A tryptophan lies on one of the target's strands, its broad ring among a histidine and several leucines and valines. The target is a glyoxalase-like domain-containing protein from Actinomycetes, and the binder is a 70-residue minibinder that lays two helices across this site.

Target sequence: MSGDATAGLADLFERVTVMHATDRWADLAEDLIATLGTPKFSDDNAWAAWETLSLSDETDGPTWSLLARTSDLDAVATRAETLGWTVGEQEDGGHETRLPLRGPSGLAVIAYARRS

Starting binder: SSSSSSSSAQMKKFLKIMVLIFLLERRRRRAAGGDDEADARPGKRFLRAIQRMLRQMSELFGADDARFDQ

A model of the two together, with the target as the first chain:
């Protein structure tokens, strides 16, 4: 088994969802509930998560980004650096460790791993 | 076993959800505007942002799967 220097990050992720930031959170969440059903998790105020989408009210960051689960943040960081991505500092978030990433063309990704 | 078609399927799911949000936001703008049927130029900016993100997401999948702009 050999590494593939042209491989992207996606095969290191178990799950990838889109994050969308909006200044109309309550209205859009209402529409999304009517269209997609009850979110898997929501604080009913500023964040809600469905199967393929997370909705945020934090508009001072990127309007669109990705949230990506992995079992191996070190492998993600190493391959991301090889591919020319910007790799931020790991942060603990209670049940998970997060690693912010920025692609060469500006794609924002938050990689995370559950603590085991 | 591996399948390169799974990256394409994943991109299609993202496209669908982003288009859904575009349509819902457009509907809300029409309702807030009251009575006109005009499609606002803000919808063009929103659609362009979706297209940009889709191009950027090709970086996630590697060279073999990243050729969505052929």
């Amino acid at each position: 088994m050999s590494g593939d220097a042209t491989a992207g990050l996606a095969d290191l992720f178990e799950r990838v969802t889109v994050m969308h930031a909006t200044d109309r959170w309550a209205d859009l969440a209402e529409d999304l509930i009517a269209t997609l059903g009850t979110p898997k998790f929501s604080d009913d105020n500023a964040w809600a998560a469905w199967e393929t989408l997370s909705l945020s009210d934090e508009t001072d960051g990127p309007t669109w980004s990705l949230l990506a689960r992995t079992s191996d943040l070190d492998a993600v960081a190493t391959r991301a650096e090889t591919l020319g991505w910007t790799v931020g500092e790991q942060e603990d978030g209670g049940h998970e460790t997060r690693l912010p990433l920025r692609g060469p063309s500006g794609l924002a990704v938050i990689a995370y791993a559950r603590r085991s | 076993s591996s399948s390169s078609s799974s990256s394409s399927a994943q991109m299609k799911k993202f496209l669908k959800i982003m288009v859904l949000i575009f349509l819902l936001e457009r509907r809300r703008r029409r309702a807030a505007g009251g009575d006109d049927e005009a499609d606002a130029r803000p919808g063009k900016r929103f659609l362009r942002a979706i297209q940009r993100m889709l191009r950027q997401m090709s970086e996630l999948f590697g060279a073999d799967d990243a050729r969505f702009d052929q």

All structures and binding outcomes here come from computation, and none has been measured. Each design is made from the best one so far, called the reference, and compared with it. Changes are always in the binder.

## Design 1: position 21

The change is I to V at position 21, in the first helix, where isoleucine rests against the target's H20, L53 and W64. By the model's reckoning, the variant is a stronger binder than the reference, and valine is carried forward.

Valine keeps the same partners with one carbon fewer, and the binder's E25 gains a hydrogen bond to the target's T22. The smaller side chain may let the helix settle more comfortably, although some hydrogen bonds at the far end of the interface disappear.

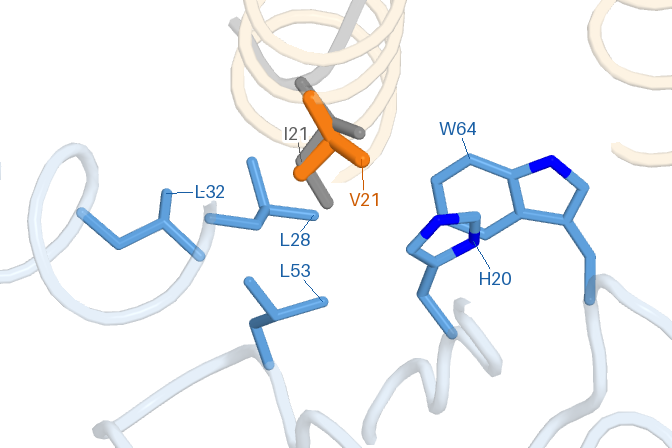
I to V at position 21 beside the target's H20, L53 and W64, with the old side chain gray, the new one orange and target residues blue. Only one of the repeated predictions is pictured each time, with dashes for its possible hydrogen bonds; the text follows the consensus of the predictions, so the two can differ.

## Design 2: position 53

Next is M to A at position 53, in the second helix. Methionine lies across the target's W64, S65, L66 and L107. Predicted affinity stands about level with that of the reference, so methionine stays.

Alanine makes no lasting contact, while the binder's F14 now reaches the target's L66. Such shifts may compensate, or the methionine may contribute less than its contacts suggest.

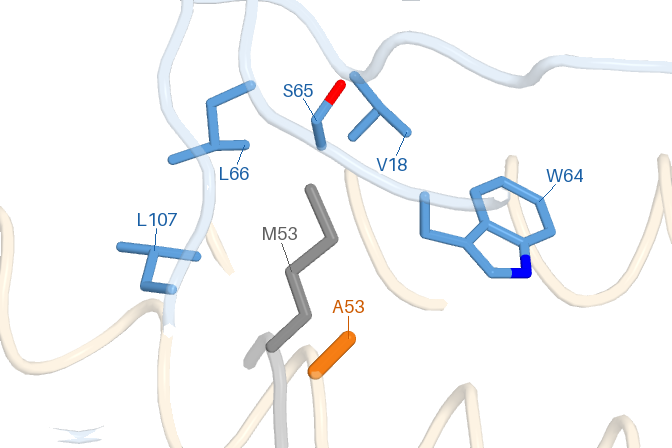
M to A at position 53, near the target's W64, S65, L66 and L107.

## Design 3: position 14

This design has F to M at position 14, where the first helix sets a ring against the target strand at V16, T17 and V18. Per the model, binding moves neither clearly up nor down, and the reference stands.

Methionine holds both valines and lets go of the target's T17. A flexible hydrophobic chain seems to serve about as well as a ring.

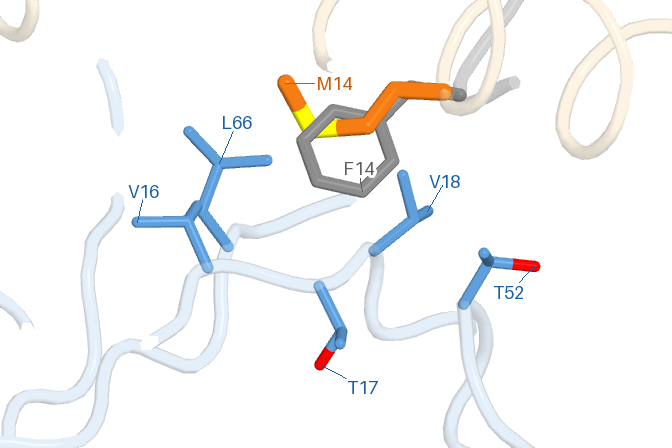
F to M at position 14, against the target's V16, T17 and V18.

## Design 4: position 24

The change is L to F at position 24. Leucine nestles against a target helix at L28, D31 and L32. The change makes predicted binding far weaker and is dropped.

The model cannot place this binder with confidence, so there are no new contacts to read. A rigid ring is plausibly too bulky for the space between the helices.

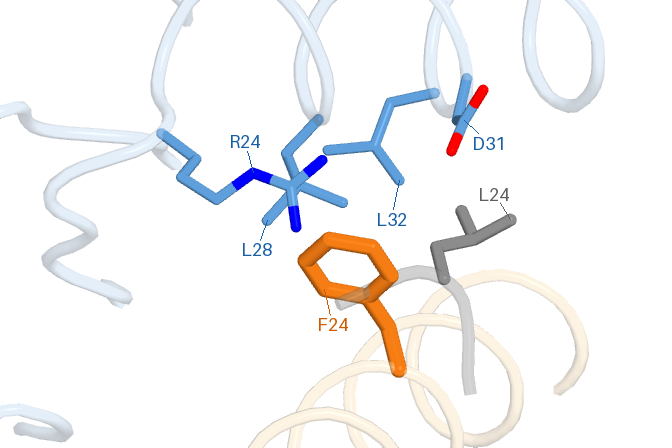
L to F at position 24, by the target's L28, D31 and L32.

## Design 5: positions 56 and 60

The second helix takes Q to L at position 56 and L to F at position 60. Glutamine touches the target's S105 and L107 and hydrogen-bonds to the S105 backbone. Leucine meets the target's L9, F13 and W85, with backbone hydrogen bonds to L9 and A10. When you put both changes in, predicted affinity rises, and both are kept.

The new leucine keeps glutamine's neighbours without the hydrogen bond. Phenylalanine retains the old contacts and extends to the target's A10, V16, L66, L107 and V109. Fuller packing of this hydrophobic hollow is a likely reason, but the credit cannot be divided between the changes.

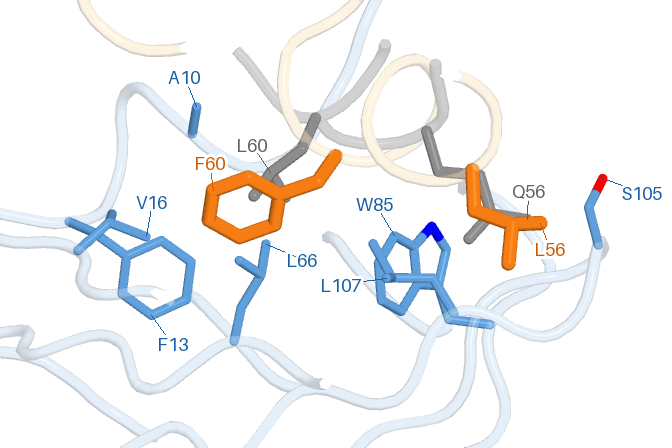
Q to L at position 56 and L to F at position 60, among the target's F13, V16, L66, W85, S105 and L107.

## Design 6: positions 17 and 42

Here I to T at position 17 comes with P to I at position 42. The isoleucine touches the target's L36 and L53, while the proline, in the second helix, has no steady partner. Versus the reference, the pair is predicted to bind better, and it is carried forward.

Threonine lies against the target's V18, T52 and L53 and hydrogen-bonds to T52. Position 42 still stays clear of the target, but removing a proline could steady the helix. Either effect might account for the gain.

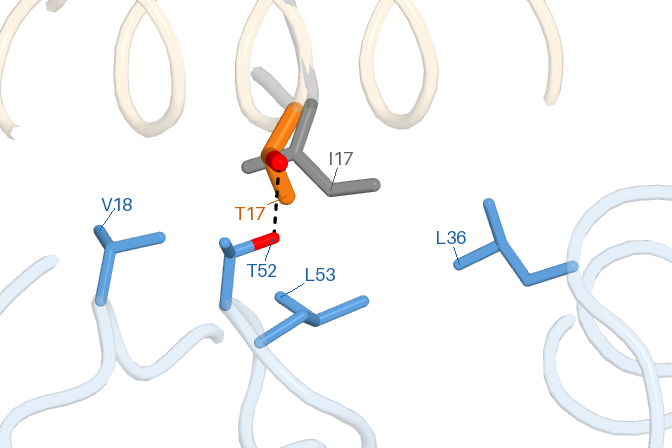
I to T at position 17, near the target's V18, L36, T52 and L53.

## Design 7: positions 14 and 17

The changes are F to L at position 14 and T to I at position 17. Phenylalanine covers the target's V16, T17 and V18, and threonine supplies the hydrogen bond to its T52. The model rates this variant a weaker binder than the reference, and neither change is kept.

Leucine misses the target's V16, while isoleucine returns to L36 and L53 with no hydroxyl to offer T52. Either loss could be responsible.

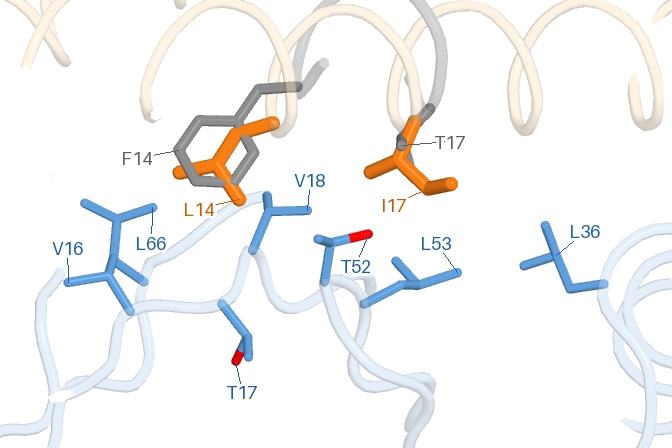
F to L at position 14 and T to I at position 17, with the target's V16, V18, L36, T52 and L53.

## Design 8: positions 13 and 53

This design combines K to N at position 13 with M to I at position 53. Lysine leans on the target's T52, and methionine on its W64, S65 and L107. Computed affinity stands below that of the reference, which is retained.

Asparagine only grazes T52, whereas isoleucine keeps methionine's partners. Since alanine is tolerated at 53, suspicion falls on losing the long, charged lysine, though a branched residue at 53 could carry its own cost.

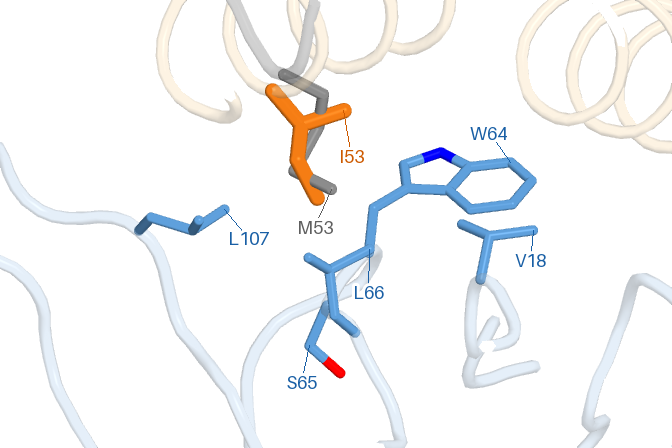
M to I at position 53, beside the target's W64, S65 and L107.

## Design 9: positions 25 and 69

E to K at position 25 is paired with D to N at position 69. Glutamate hydrogen-bonds to the target's H20 and T22 and touches L28; the aspartate sits in the binder's tail without a regular contact. Per the model, binding moves sharply downward, and both changes are discarded.

Lysine ends up against the target's D31, with the hydrogen bonds gone, and position 69 remains unengaged. Losing the carboxylate at 25 is the likelier cause, though this pair does not isolate it.

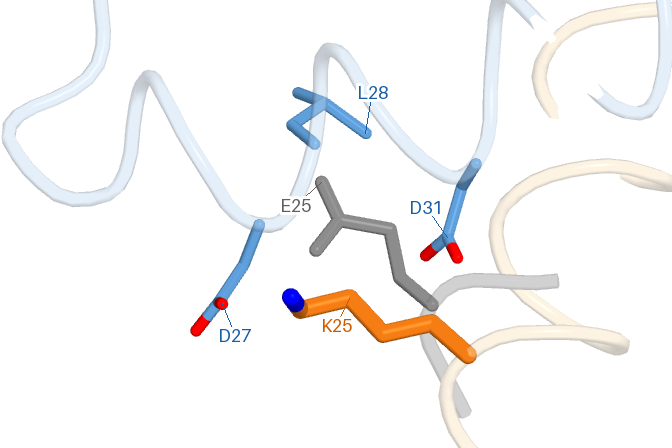
E to K at position 25 near the target's D27, L28 and D31, with the old binder laid onto the new pose.

## Design 10: position 59

The change is E to A at position 59, late in the second helix. Glutamate touches the target's W85, G103, S105 and L107, hydrogen-bonding to S105 and the L107 backbone. The change makes modelled binding stronger, and alanine joins the reference.

Alanine sits against the target's W85 and P104, and the binder's R52 picks up a backbone hydrogen bond with S105. Glutamate's hydrogen bonds may not have repaid the cost of stripping water from its charge. Alanine avoids that cost and suits a helix.

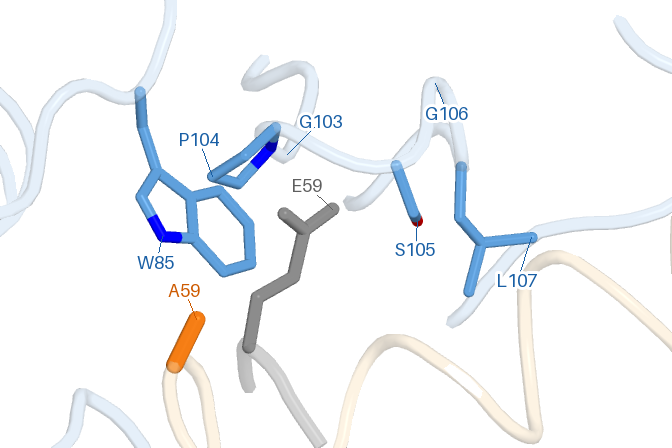
E to A at position 59, beside the target's W85, P104 and S105.

## Design 11: positions 14 and 25

The first helix takes F to V at position 14 and E to M at position 25. Phenylalanine spans the target's V16, T17, V18 and L66. Glutamate bonds to its H20 and T22, despite lying near the like-charged D23. With both changes in, predicted affinity falls steeply, and the reference stands.

Valine reaches only V18 and L66, and methionine just brushes the target's L28. The binder's T17 also loses its hydrogen bond to the target's T52. Missing polar anchors and thinner packing could both contribute.

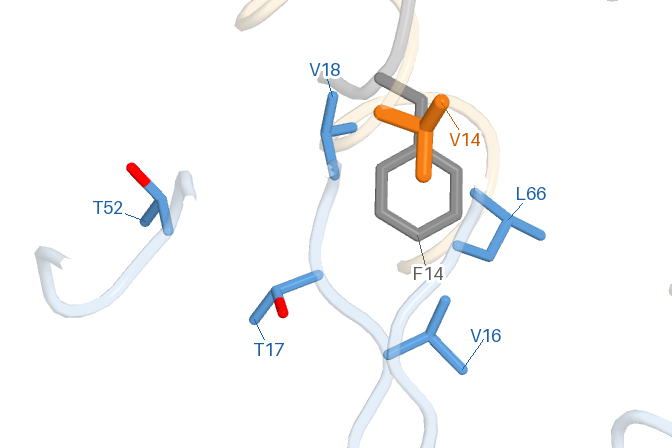
F to V at position 14, by the target's V16, T17, V18 and L66.

## Design 12: positions 24 and 28

L to F at position 24 now comes with R to E at position 28. Leucine touches the target's L28, D31 and L32, and arginine forms salt bridges with its D27, E30 and D31. Versus the reference, the variant is expected to bind far worse, and it is set aside.

No dependable pose emerges. Glutamate would face an acidic patch and should be repelled, but phenylalanine alone already causes a large predicted loss, so the cost of reversing the charge is unknown.

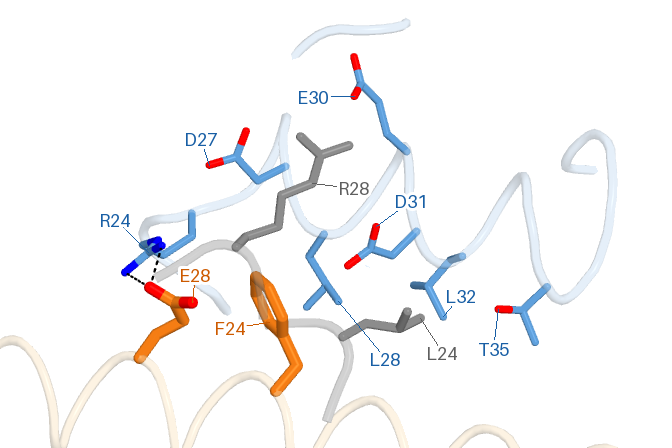
L to F at position 24 and R to E at position 28, facing the target's D27, L28, E30, D31 and L32.

## Design 13: position 14

This time F to L at position 14 is made alone. The ring contacts the target's V16, T17, V18 and L66. By the model's reckoning, the variant binds more strongly than the reference, and leucine is carried forward.

Leucine keeps the strand contacts and trades L66 for the target's T52, while the binder's M57 takes up L66. A compact hydrophobic residue may fit more snugly here. This points to the isoleucine at 17 as the liability in design 7, with the caveat that position 59 has changed since.

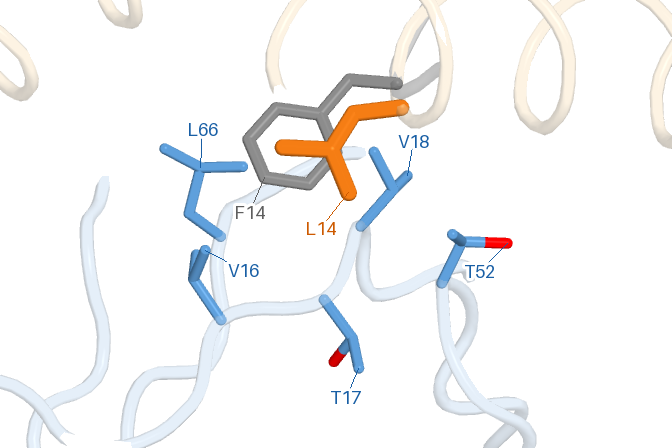
F to L at position 14, with the target's V16, T17, V18, T52 and L66.

## Design 14: positions 51 and 63

The changes are Q to M at position 51, in the second helix, and A to V at position 63, in the loop after it. Neither original residue holds a contact with the target. Predicted affinity stands below that of the reference, so both are dropped.

The new residues make no steady contact either. The binder's F46 leaves the target's W64, and its R52 leaves S105 and L107, suggesting an indirect shift of the second helix.

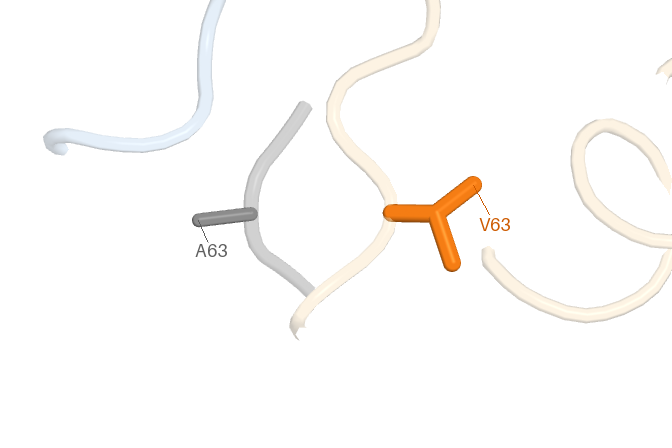
A to V at position 63, with the old binder laid onto the new pose and no target residue near enough to draw.

## Design 15: positions 10 and 25

Q to L at position 10 accompanies E to K at position 25. Glutamine skims the target's V16, while glutamate hydrogen-bonds to its H20 and T22 and rests on H20 and L28. Per the model, binding moves far downward, and the reference is unchanged.

The binder's placement becomes uncertain. The lysine shared with design 9 is the main suspect, but again it has company.

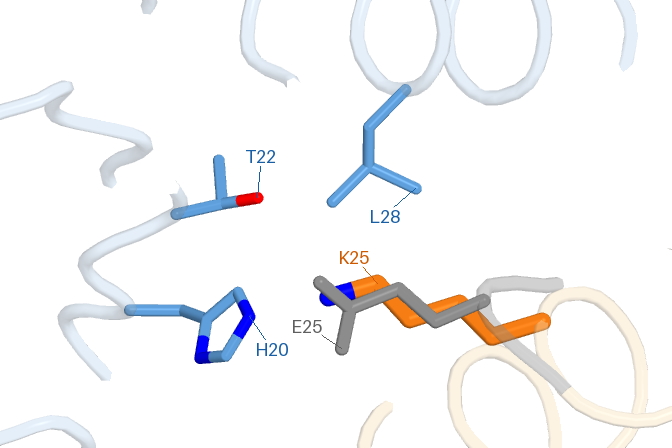
E to K at position 25 near the target's H20, T22 and L28, with the variant laid onto the earlier design's pose.

## Design 16: position 25

E to K at position 25 is now the only change, replacing the glutamate that bonds to the target's H20 and T22. It makes predicted binding far weaker and is not kept.

Again the model finds no trustworthy pose, so this change suffices for a large loss. Lysine cannot accept hydrogen bonds as a carboxylate does. Nor can the methionine of design 11, which suggests that the bonds matter beyond the sign of the charge.

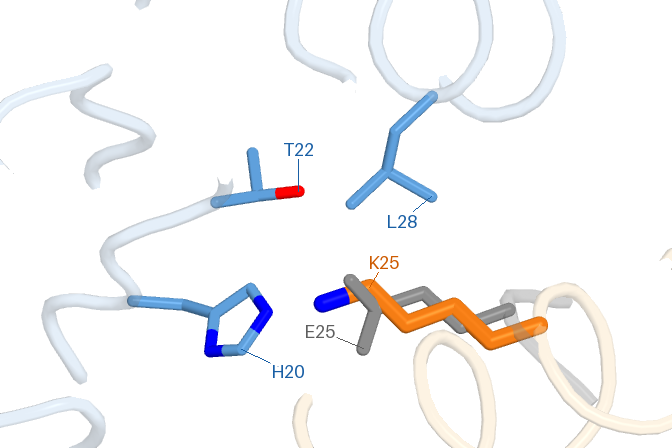
E to K at position 25 alone, overlaid on the earlier design's pose beside the target's H20, T22 and L28.

## Design 17: position 13

The change is K to M at position 13, where lysine now forms a salt bridge with the target's E51. When you put methionine here, computed affinity falls sharply, so lysine stays.

Methionine settles on the target's T52, and the binder's R52 loses its contacts with S105 and L107. Methionine offers similar length without charge, so the positive charge probably matters, consistent with the asparagine in design 8.

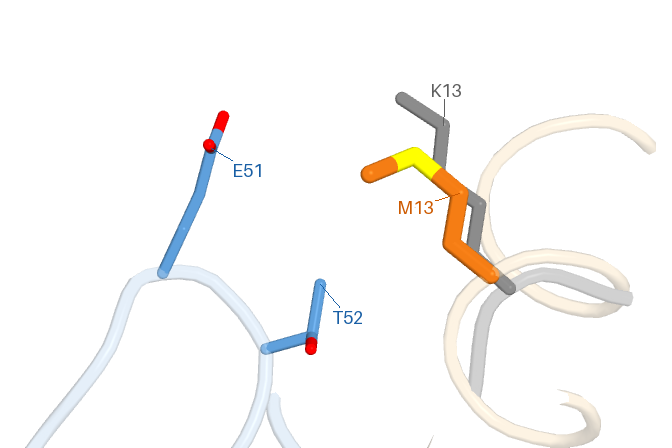
K to M at position 13, beside the target's E51 and T52.

## Design 18: position 63

A to V at position 63 is made alone, at a loop residue with no lasting target contact. Versus the reference, it is predicted to bind worse, and alanine stays.

Valine makes no steady contact either, yet the binder's R52 again parts from the target's S105 and L107. Branching may disturb the turn out of the helix, but direct contacts do not explain the loss.

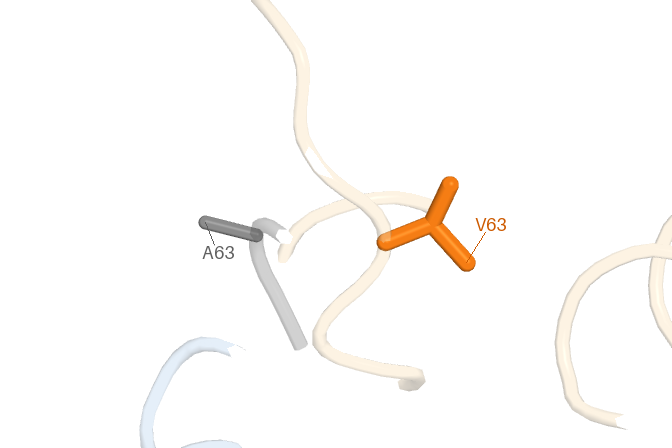
A to V at position 63 alone, with no target residue close enough to show.

## What this target favors

The best design overall is design 13, with a confidently modelled interface and far better predicted binding than the start. It carries L14, T17, V21, I42, L56, A59 and F60.

Final binder: SSSSSSSSAQMKKLLKTMVLVFLLERRRRRAAGGDDEADARIGKRFLRAIQRMLRLMSAFFGADDARFDQ

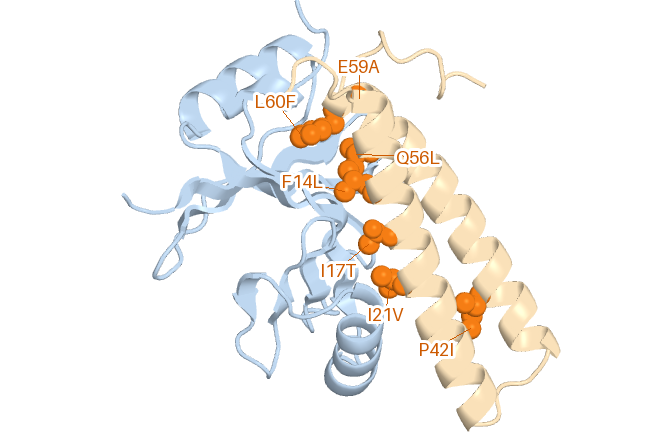
The whole final complex, with the target pale blue, the binder pale orange and side chains that differ from the start as orange spheres.

On the first helix, the predictions favor modest hydrophobic side chains: leucine at 14 on the target's V16 to V18 strand, valine at 21 beside its H20 and W64, and leucine at 24 against its L28 and L32. Polar anchors accompany them, most clearly glutamate at 25 for the target's H20 and T22, and lysine at 13 for its E51. Threonine at 17 for the target's T52 and arginine at 28 for its acidic patch look well matched, but neither is tested alone.

On the second helix, the predictions favor leucine at 56 and phenylalanine at 60, supported as a pair, in the hollow around the target's L66 and W85. Position 59 does better with alanine than glutamate, and position 53 tolerates alanine despite methionine's broad contact.

The predictions argue against a bulky ring at 24, giving up the carboxylate at 25 or the positive charge at 13, and valine in the loop at 63.